The target is a DUF6174 domain-containing protein from Cellvibrionaceae, and the sequence shown may be only one domain of it. The binder is a nanobody, a single antibody domain of 116 residues that reaches its target mainly through three loops, CDR1, CDR2 and CDR3. Everything said here about structure and binding is inferred by computation; none of it has been observed in an experiment.

Target sequence: MKWIIYILLIFPLFTYADDLESNWKSWQSKDITTYKYNLITGAGPFGYSRYKVKVVDGVCKAKTKYIFRRTPWFWKKTSCENIMFADLYMAIRQQIEAGVHSMDITYDQKYNFVSSFSVVPDTKEEDTDWYFKVTDFKNE

Starting nanobody sequence: EVQLQASGGGLVQAGGSLRLSCAASRSNVRYYTIGWYRQAPGKQRELVASIFPFGGTNYPDSVKGRFAISRDNAENTVYLQMNSLKPEDTAVYYCNTPARARSGFWGQGTQVTVSS

Structure prediction before any mutation:
Amino acid sequence: MKWIIYILLIFPLFTYADDLESNWKSWQSKDITTYKYNLITGAGPFGYSRYKVKVVDGVCKAKTKYIFRRTPWFWKKTSCENIMFADLYMAIRQQIEAGVHSMDITYDQKYNFVSSFSVVPDTKEEDTDWYFKVTDFKNE
Amino acid sequence: EVQLQASGGGLVQAGGSLRLSCAASRSNVRYYTIGWYRQAPGKQRELVASIFPFGGTNYPDSVKGRFAISRDNAENTVYLQMNSLKPEDTAVYYCNTPARARSGFWGQGTQVTVSS
């Protein structure tokens, strides 16, 4: 009985950390340097941001727009800081190392990058949750 | 593990302004949700500003429009700009991550005192 309880308590955390590292190594090993994707990010009860990201020979360009109620619908250029796959991986790794309350991670089955992530860092702080989703990835 | 040091508190007249700093070390502040919290004597600690890894921010109604949180990744520091200060804003201010807060790690805060 005791070791069964220990297995259930630690299984989700080991699974997330091992899966994250395995999938990250798999993505890196594909050595893909020209690709594009869409990214959606959101936090708490607020609106969300959409990004169109294009990487050519490792050089990133991006544009974004913020969606909240009657926000203007213009795309504008933005820095690639914090929105590249390496940044997304590092942000998830930090949540795992910090021991957050819960998270959910999904990986692209062909390319192994993280395709969605959501986190509940602390159930006592309702406005601390955040997420991202990667869509429309194209290796071209 | 990230370490956080709050500073910049002091005594200020009502209607005045003050900027608090939360210096981060041992990790990049850009990968964390950072919150500013305050605690007045005899009250529960409350969140008064948060900033997320993608730059989104949140404020309770009691400080909305008066407080602004920002992050400077080059300085590895999060700031709280407090304007139009009221005596009710008098408290010890802390910066933290939600995970550290859940674990009971608060560190030293910085005292803000707003005189009438």
């Amino acid at each position: 009985m005791k070791w069964i309880i220990y297995i259930l308590l630690i299984f989700p955390l080991f699974t997330y950390a091992d899966d994250l590292e395995s999938n990250w190594k798999s993505w890196q090993s594909k050595d893909i340097t020209t690709y594009k994707y869409n990214l959606i990010t959101g936090a708490g009860p607020f609106g969300y941001s959409r990004y169109k990201v294009k990487v050519v020979d490792g050089v990133c360009k991006a544009k974004t727009k913020y969606i909240f109620r009657r926000t203007p619908w213009f795309w504008k250029k933005t820095s690639c800081e914090n929105i590249m796959f390496a940044d997304l991986y590092m942000a998830i790794r930090q949540q795992i190392e910090a021991g957050v309350h819960s998270m959910d991670i999904t990986y692209d089955q062909k390319y192994n990058f993280v395709s969605s992530f959501s986190v509940v860092p602390d159930t006592k702080e309702e406005d601390t949750d955040w997420y991202f989703k990667v869509t429309d990835f194209k290796n071209e | 593990e990230v370490q956080l040091q709050a500073s910049g508190g002091g005594l200020v007249q009502a209607g005045g302004s003050l900027r608090l700093s939360c210096a981060a070390s041992r990790s990049n502040v850009r990968y964390y949700t950072i919150g500013w919290y305050r605690q007045a004597p005899g009250k529960q600690r409350e969140l008064v500003a948060s900033i997320f890894p993608f730059g989104g921010t949140n404020y309770p109604d009691s400080v909305k429009g008066r407080f602004a949180i920002s992050r400077d990744n080059a300085e590895n520091t999060v700031y709280l700009q407090m304007n139009s200060l009221k005596p009710e804003d008098t408290a010890v201010y802390y910066c933290n991550t939600p995970a550290r807060a859940r674990s009971g790690f608060w560190g030293q805060g910085t005292q803000v005192t707003v005189s009438s």

Residues are numbered sequentially along each chain as shown, not by an antibody scheme.

The site on the target combines several surfaces. One helix offers Asp87, Leu88, Met90, Ala91, Gln94, Gln95 and Ala98, a mix of negative charge, greasy patches and polar amides. Strands contribute Thr41, Ala43, Trp130 and Phe132, and nearby loops add Phe46, Glu81, Asn82, Gly99, Pro121 and Asp122. The site is therefore partly hydrophobic, with acidic residues around it.

In the starting model, the binder's CDR1 lies along the helix: Arg30 forms a salt bridge with target Asp87, while Tyr31 and Tyr32 meet Gln94. CDR2 carries Phe52, Pro53 and Phe54 to the area around target Trp130. CDR3 brings Arg102 to the loops holding Gly99 and Pro121. Each round below changes the working design, meaning the best-ranked design so far, and a substitution is kept only if the result ranks better.

## Round 1: Arg102Tyr

Replacing Arg102 in the binder's CDR3 with tyrosine ranks worse, so the working design stays as it is. The arginine side chain hydrogen-bonds to the backbone of target Gly99 and Pro121 and lies against target Asp122. For Tyr102 the model gives no placement reliable enough to read contacts from. A plausible inference is that a rigid aromatic ring is a poor stand-in for a long, flexible, charged chain here.

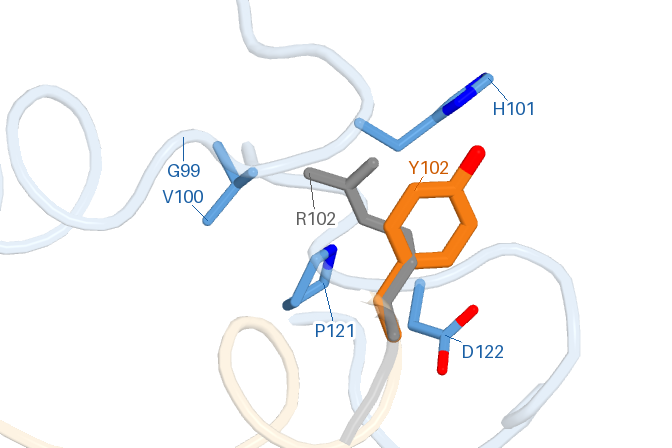
Arg102Tyr near target residues Gly99, Val100, His101, Pro121 and Asp122, with the old side chain gray, the new one orange and the target's residues blue; the variant is laid onto the earlier design's pose. The close-ups each come from a single predicted structure, whose polar contacts are dashed; only those that persist from model to model count as bonds in the text.

## Round 2: Thr57Leu

With leucine in place of Thr57, at the CDR2 end of the binder, the design ranks about the same and is not carried forward. Thr57 has only marginal contact with target Phe46, and so does Leu57. Elsewhere, binder Asn73 gains contact with target Glu81, with no visible benefit to the ranking. The likely reason for the flat result is that this side chain is too far from the target for its polarity to matter much.

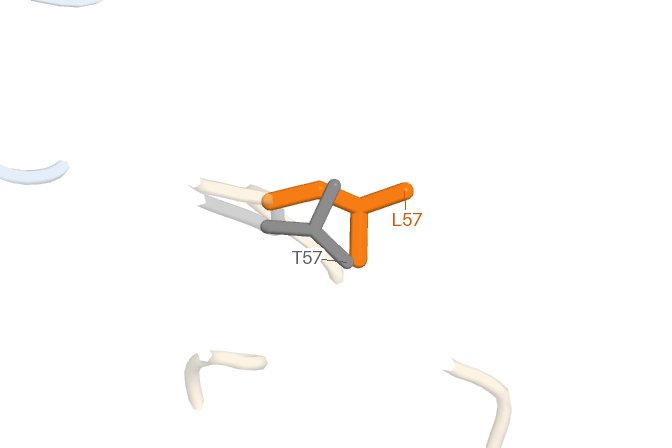
Thr57Leu in the binder's CDR2, with no target residue close enough to be drawn.

## Round 3: Pro53Thr

Threonine at position 53 of CDR2 ranks worse than proline, and the working design is unchanged. Pro53 sits against target Trp130, and its backbone hydrogen-bonds to target Asn82. The pose predicted for the threonine variant is too uncertain to show which of these contacts survive. It may be that a polar side chain suits the broad, largely hydrophobic face of Trp130 less well.

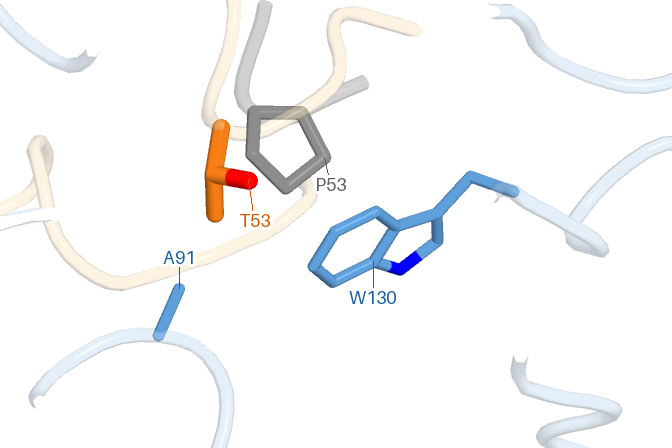
Pro53Thr near target residues Ala91 and Trp130.

## Round 4: Phe52Tyr

Phe52Tyr, also in CDR2, leaves the ranking about where it was, and the phenylalanine stays. Phe52 rests against target Ala43 and Trp130. Tyrosine keeps the aromatic ring and adds a hydroxyl group, but its pose is not predicted firmly enough to describe new contacts. The similar ranking suggests that the added polar group is tolerated here.

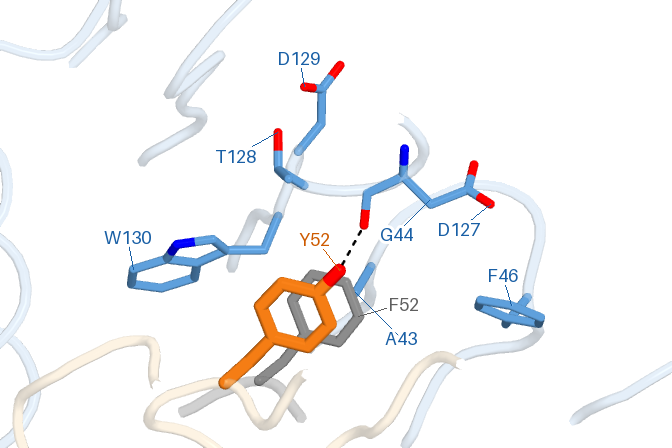
Phe52Tyr near target residues Ala43, Gly44, Phe46, Asp127, Thr128, Asp129 and Trp130.

## Round 5: Arg30Met

Methionine in place of Arg30, in CDR1, ranks worse, and the arginine is retained. Arg30 is positively charged and forms a salt bridge with target Asp87, which is negative. Methionine is also long and flexible but carries no charge, so it cannot form that bridge. The loss of this charge pairing probably explains the drop, although the variant's own pose is too poorly defined to confirm it.

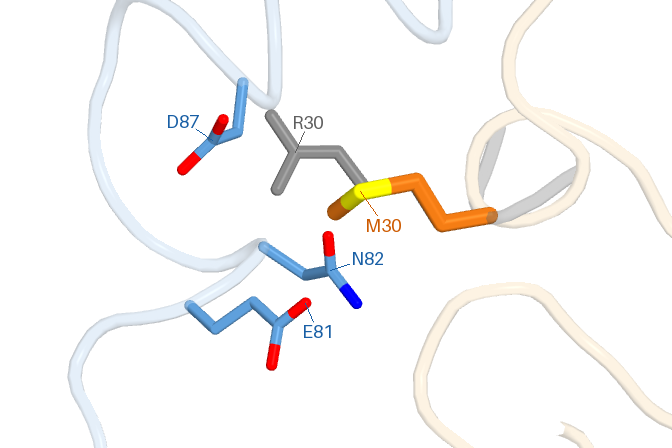
Arg30Met near target residues Glu81, Asn82 and Asp87, with the variant laid onto the earlier design's pose.

## Round 6: Pro53Ile

Isoleucine at position 53 ranks better, and Pro53Ile becomes part of the working design. The new residue keeps both of proline's contacts: its backbone still hydrogen-bonds to target Asn82, and its side chain still lies against target Trp130. Other parts of the binder gain as well. The backbone of Arg30 now hydrogen-bonds to Asn82, and Tyr37 reaches target Glu125 with a hydrogen bond and close contact. A larger hydrophobic side chain beside Trp130 is a reasonable explanation, given that the polar threonine ranks worse at the same position.

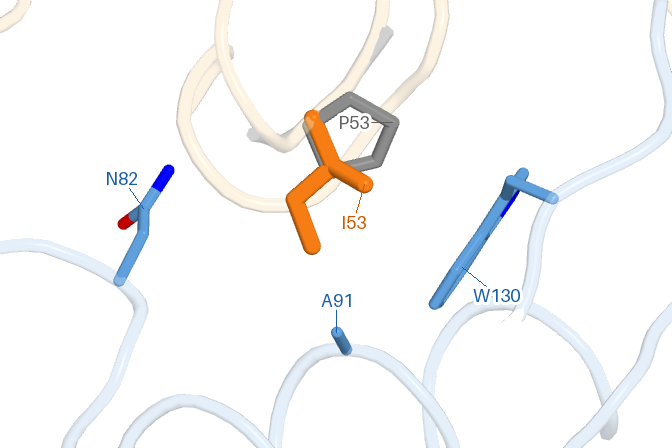
Pro53Ile near target residues Asn82, Ala91 and Trp130.

## Round 7: Tyr32Glu and Phe54Leu

This pair, one substitution in CDR1 and one in CDR2, ranks far worse, and neither is kept. In the working design, Tyr32 touches and hydrogen-bonds to target Gln94, while Phe54 is surrounded by target Thr41, Leu88, Trp130 and Phe132. The model offers no dependable position for either new side chain. Glutamate brings a negative charge to a site already rich in acidic residues, and leucine removes an aromatic ring. Because the two changes arrive together, this round cannot say how much each contributes.

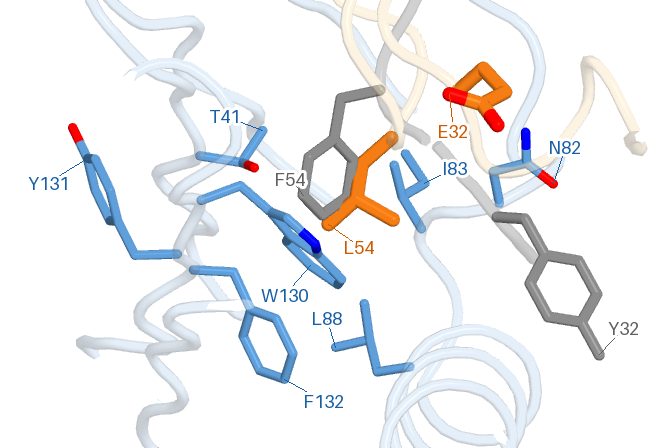
Tyr32Glu and Phe54Leu, with target residues Thr41, Asn82, Ile83, Leu88, Trp130, Tyr131 and Phe132 drawn.

## Round 8: Gly56Asn

Gly56Asn in CDR2 ranks better and is carried forward. Glycine has no side chain and only grazes target Phe46. Asn56 settles against both Ala43 and Phe46 of the target. Binder Tyr31 also gains a hydrogen bond to target Asp87, while Tyr37 loses its hydrogen bond to Glu125. The improvement plausibly comes from putting a side chain where there was none.

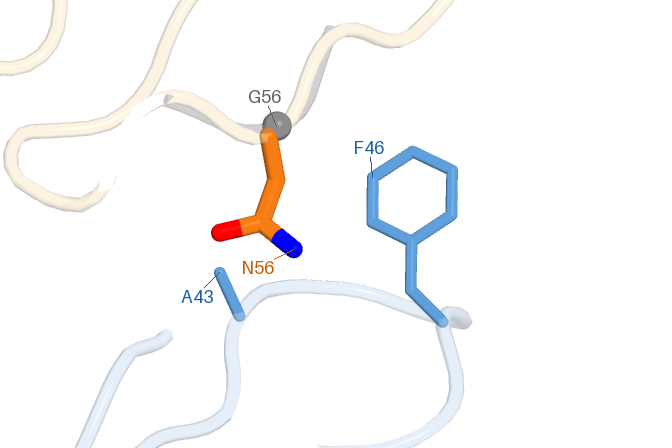
Gly56Asn near target residues Ala43 and Phe46.

## Round 9: Val29Ile and Phe52Asn

Together these substitutions rank better, and both enter the working design. Position 29, in CDR1, has no lasting contact with the target before or after the change. At position 52, in CDR2, phenylalanine touches target Ala43, Asp127, Thr128 and Trp130, whereas asparagine keeps only Trp130. The direct contact at position 52 therefore shrinks, yet neighbors gain: Thr33 hydrogen-bonds to Trp130, Leu47 meets Glu125, and the Ser50 side chain hydrogen-bonds to the backbone of Asp127. One inference is that the smaller asparagine gives those neighbors room, but the contribution of Val29Ile cannot be separated out.

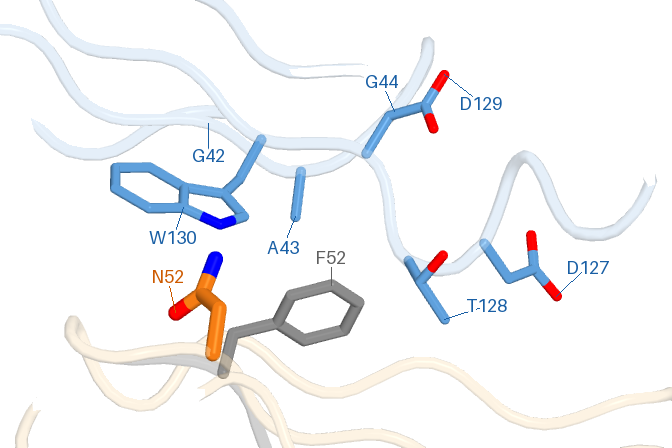
Phe52Asn near target residues Gly42, Ala43, Gly44, Asp127, Thr128, Asp129 and Trp130.

## Round 10: Tyr32Met

Methionine at position 32 of CDR1 ranks better than tyrosine and is adopted. Tyr32 both touches and hydrogen-bonds to target Gln94. Met32 gives up the hydrogen bond but stays in contact with the same residue. This hints that a flexible, uncharged side chain can serve here without that bond, though the contacts alone do not show why it should rank higher.

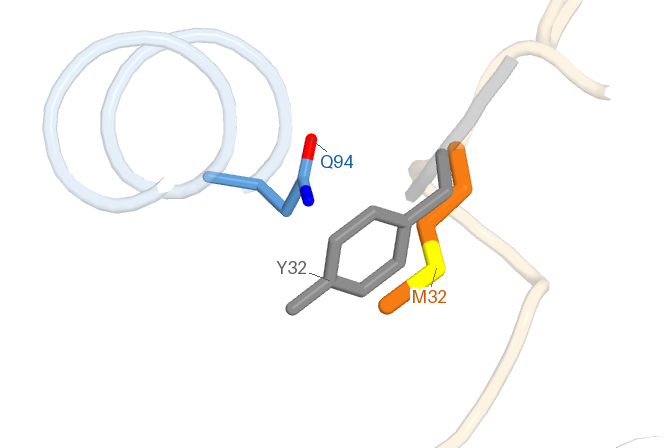
Tyr32Met near target residue Gln94.

## Round 11: Phe54Leu

On its own, Phe54Leu ranks far worse, and the working design keeps its phenylalanine. Phe54 now touches five target residues: Thr41, Ile83, Leu88, Trp130 and Phe132. Leucine is hydrophobic too, but it lacks the ring, and its pose cannot be predicted with confidence. The loss of aromatic surface among these neighbors is the likely cause. The result also shows that this substitution alone is enough for a large predicted loss in the present design, which leaves the effect of Tyr32Glu in the earlier pair unresolved.

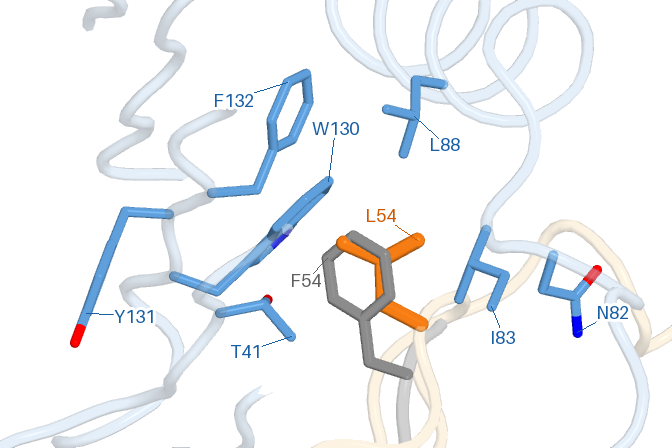
Phe54Leu near target residues Thr41, Asn82, Ile83, Leu88, Trp130, Tyr131 and Phe132.

## Round 12: Phe54Tyr

Tyrosine at position 54 also ranks far worse and is set aside. This substitution keeps the aromatic ring of Phe54 and adds a hydroxyl group. The phenylalanine it replaces has the same five target neighbors as before, most of them hydrophobic. Where Tyr54 would sit is unclear from the model, but the extra polar group is probably unwelcome in such surroundings.

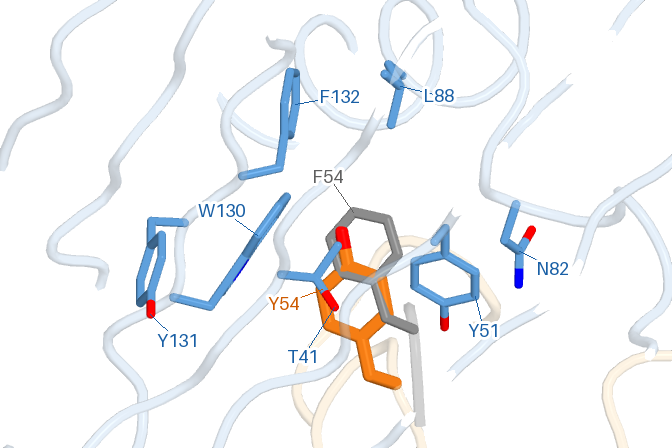
Phe54Tyr near target residues Thr41, Tyr51, Asn82, Leu88, Trp130, Tyr131 and Phe132.

## Round 13: Phe54Ile

Phe54Ile is another substitution that ranks far worse, so Phe54 remains. Isoleucine is hydrophobic but branched and has no ring. Its predicted position is again too uncertain to list contacts that replace those with Thr41, Ile83, Leu88, Trp130 and Phe132. The inference is that being hydrophobic is not sufficient here, and that the size and shape of the phenylalanine ring matter too.

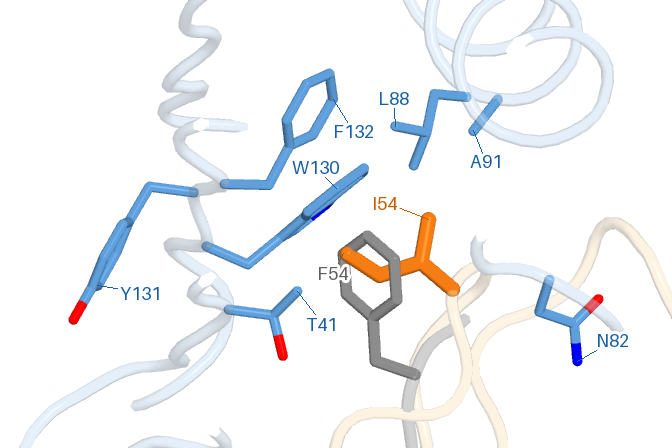
Phe54Ile near target residues Thr41, Asn82, Leu88, Ala91, Trp130, Tyr131 and Phe132.

## Round 14: Thr33Ser

Serine for Thr33 in CDR1 ranks better, and the working design takes it up. Ser33 keeps the hydrogen bond to target Trp130 while losing one methyl group. Binder Asn56 now touches target Thr41 and hydrogen-bonds to Ser49, whereas the backbone of Tyr31 gives up its hydrogen bond to Gln95. The smaller side chain may let the surrounding loops settle slightly differently, but the contacts do not prove it.

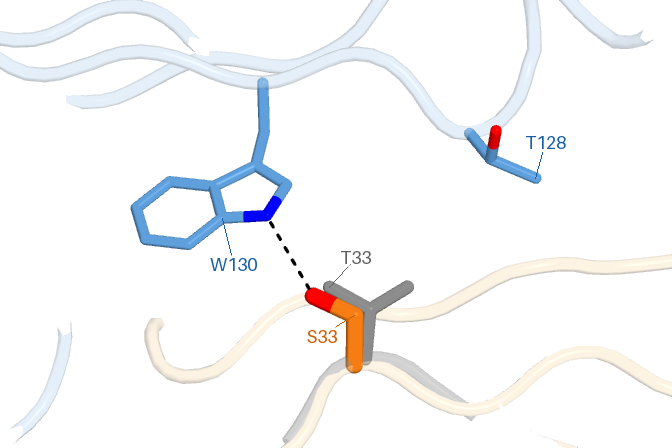
Thr33Ser near target residues Thr128 and Trp130.

## Round 15: Arg102Phe

Phenylalanine in place of Arg102 ranks far worse, and the arginine stays. In the working design, Arg102 hydrogen-bonds to the backbone of target Gly99 and Pro121 and touches His101 and Asp122. Phenylalanine cannot make side-chain hydrogen bonds, and the model does not place it reliably. As with tyrosine at this position, a bulky aromatic ring appears to be a poor fit.

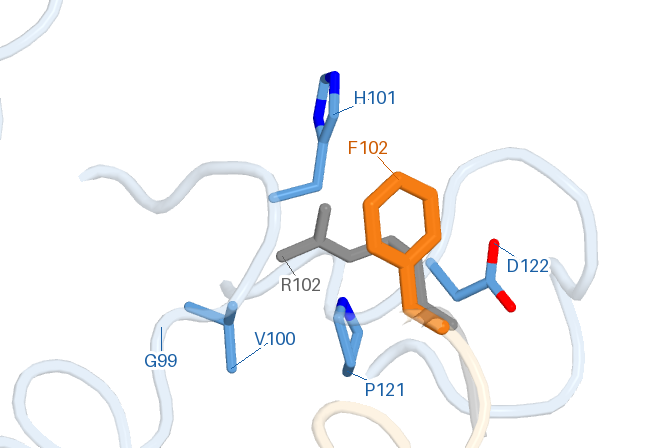
Arg102Phe near target residues Gly99, Val100, His101, Pro121 and Asp122, with the variant laid onto the earlier design's pose.

## Round 16: Ser50Asn and Arg102Ala

This pair, in CDR2 and CDR3, ranks about the same, and the working design does not change. Asn50 loses serine's hydrogen bond to the backbone of target Asp127 but touches Thr128. Ala102 loses arginine's hydrogen bonds and its contact with His101, keeping only Asp122. A small residue at position 102 may simply be easier to accommodate than a ring, although Ser50Asn could be masking a cost.

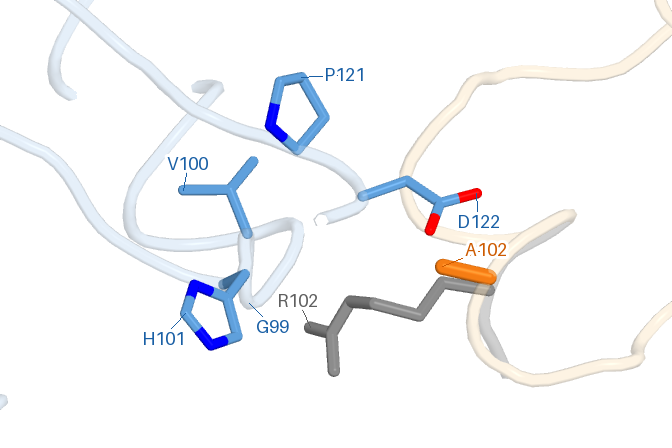
Arg102Ala near target residues Gly99, Val100, His101, Pro121 and Asp122.

## Round 17: Ser50Thr

Ser50Thr ranks about the same, and serine is kept. Thr50 preserves the hydrogen bond to the backbone of target Asp127 and adds contact with Thr128. The two residues share a hydroxyl group, which probably explains why they behave alike; the additional contact brings no clear predicted gain.

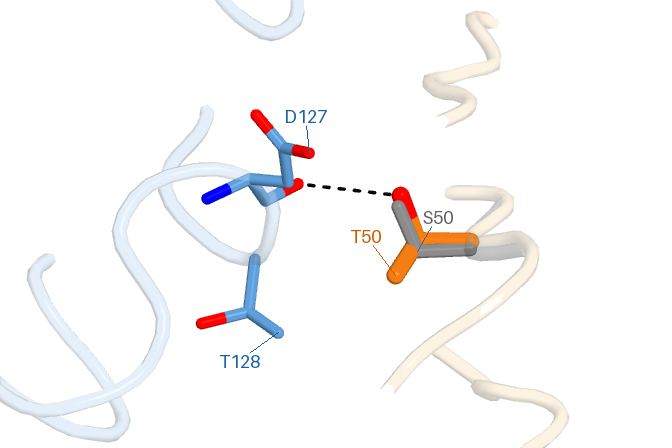
Ser50Thr near target residues Asp127 and Thr128.

## The final design

The best design overall is the one reached with Thr33Ser. It differs from the start by Val29Ile, Tyr32Met, Thr33Ser, Phe52Asn, Pro53Ile and Gly56Asn, and it ranks far better than the start in the predictions.

Final nanobody sequence: EVQLQASGGGLVQAGGSLRLSCAASRSNIRYMSIGWYRQAPGKQRELVASINIFGNTNYPDSVKGRFAISRDNAENTVYLQMNSLKPEDTAVYYCNTPARARSGFWGQGTQVTVSS

Its interface is predicted with confidence. Arg30 keeps its salt bridge with target Asp87 and also hydrogen-bonds to Asn82. Asn56 hydrogen-bonds to Thr41, Ser49 and the backbone of Gly42, and the unchanged Asn58 hydrogen-bonds to the backbone of Ala43 and Asp127.

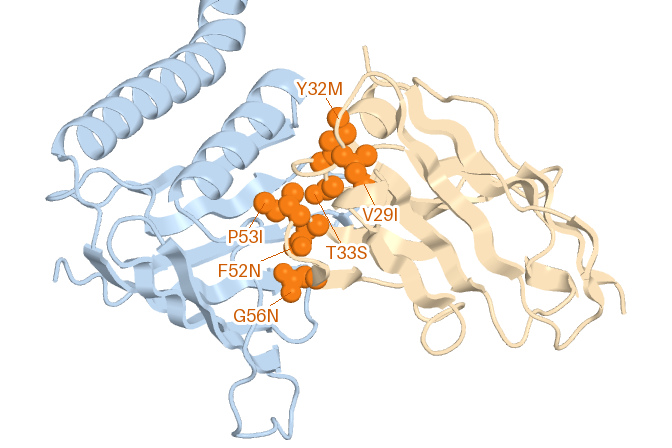
The whole final complex, with the target pale blue, the binder pale orange, and the side chains that differ from the start shown as orange spheres.

## What this target wants from a binder

The clearest preference is at binder position 54. The predictions favor phenylalanine, which sits among target Thr41, Ile83, Leu88, Trp130 and Phe132. Leucine, isoleucine and tyrosine all rank far worse there, so both the ring and its nonpolar character seem to count.

Next to it, position 53 favors a hydrophobic side chain against Trp130: isoleucine ranks above proline, and threonine below it. Position 30 favors a positive charge facing Asp87, judging from the one uncharged replacement, methionine.

At position 56, asparagine is favored over glycine, giving the binder a side chain that can reach the strands around Ala43. Position 33 suits a small hydroxyl residue near Trp130, with serine ahead of threonine. Position 50 accepts either of those two equally well. At position 32, methionine is favored over tyrosine beside Gln94; glutamate remains untested on its own.

Two lessons carry more doubt. Asparagine at position 52 belongs to a better-ranked pair, so its credit is shared with Val29Ile. At position 102, the predictions advise against tyrosine and phenylalanine, but alanine, paired with Ser50Asn, holds its rank, so arginine's charge and hydrogen bonds may not be essential. Position 57 seems to offer little, since it hardly meets the target.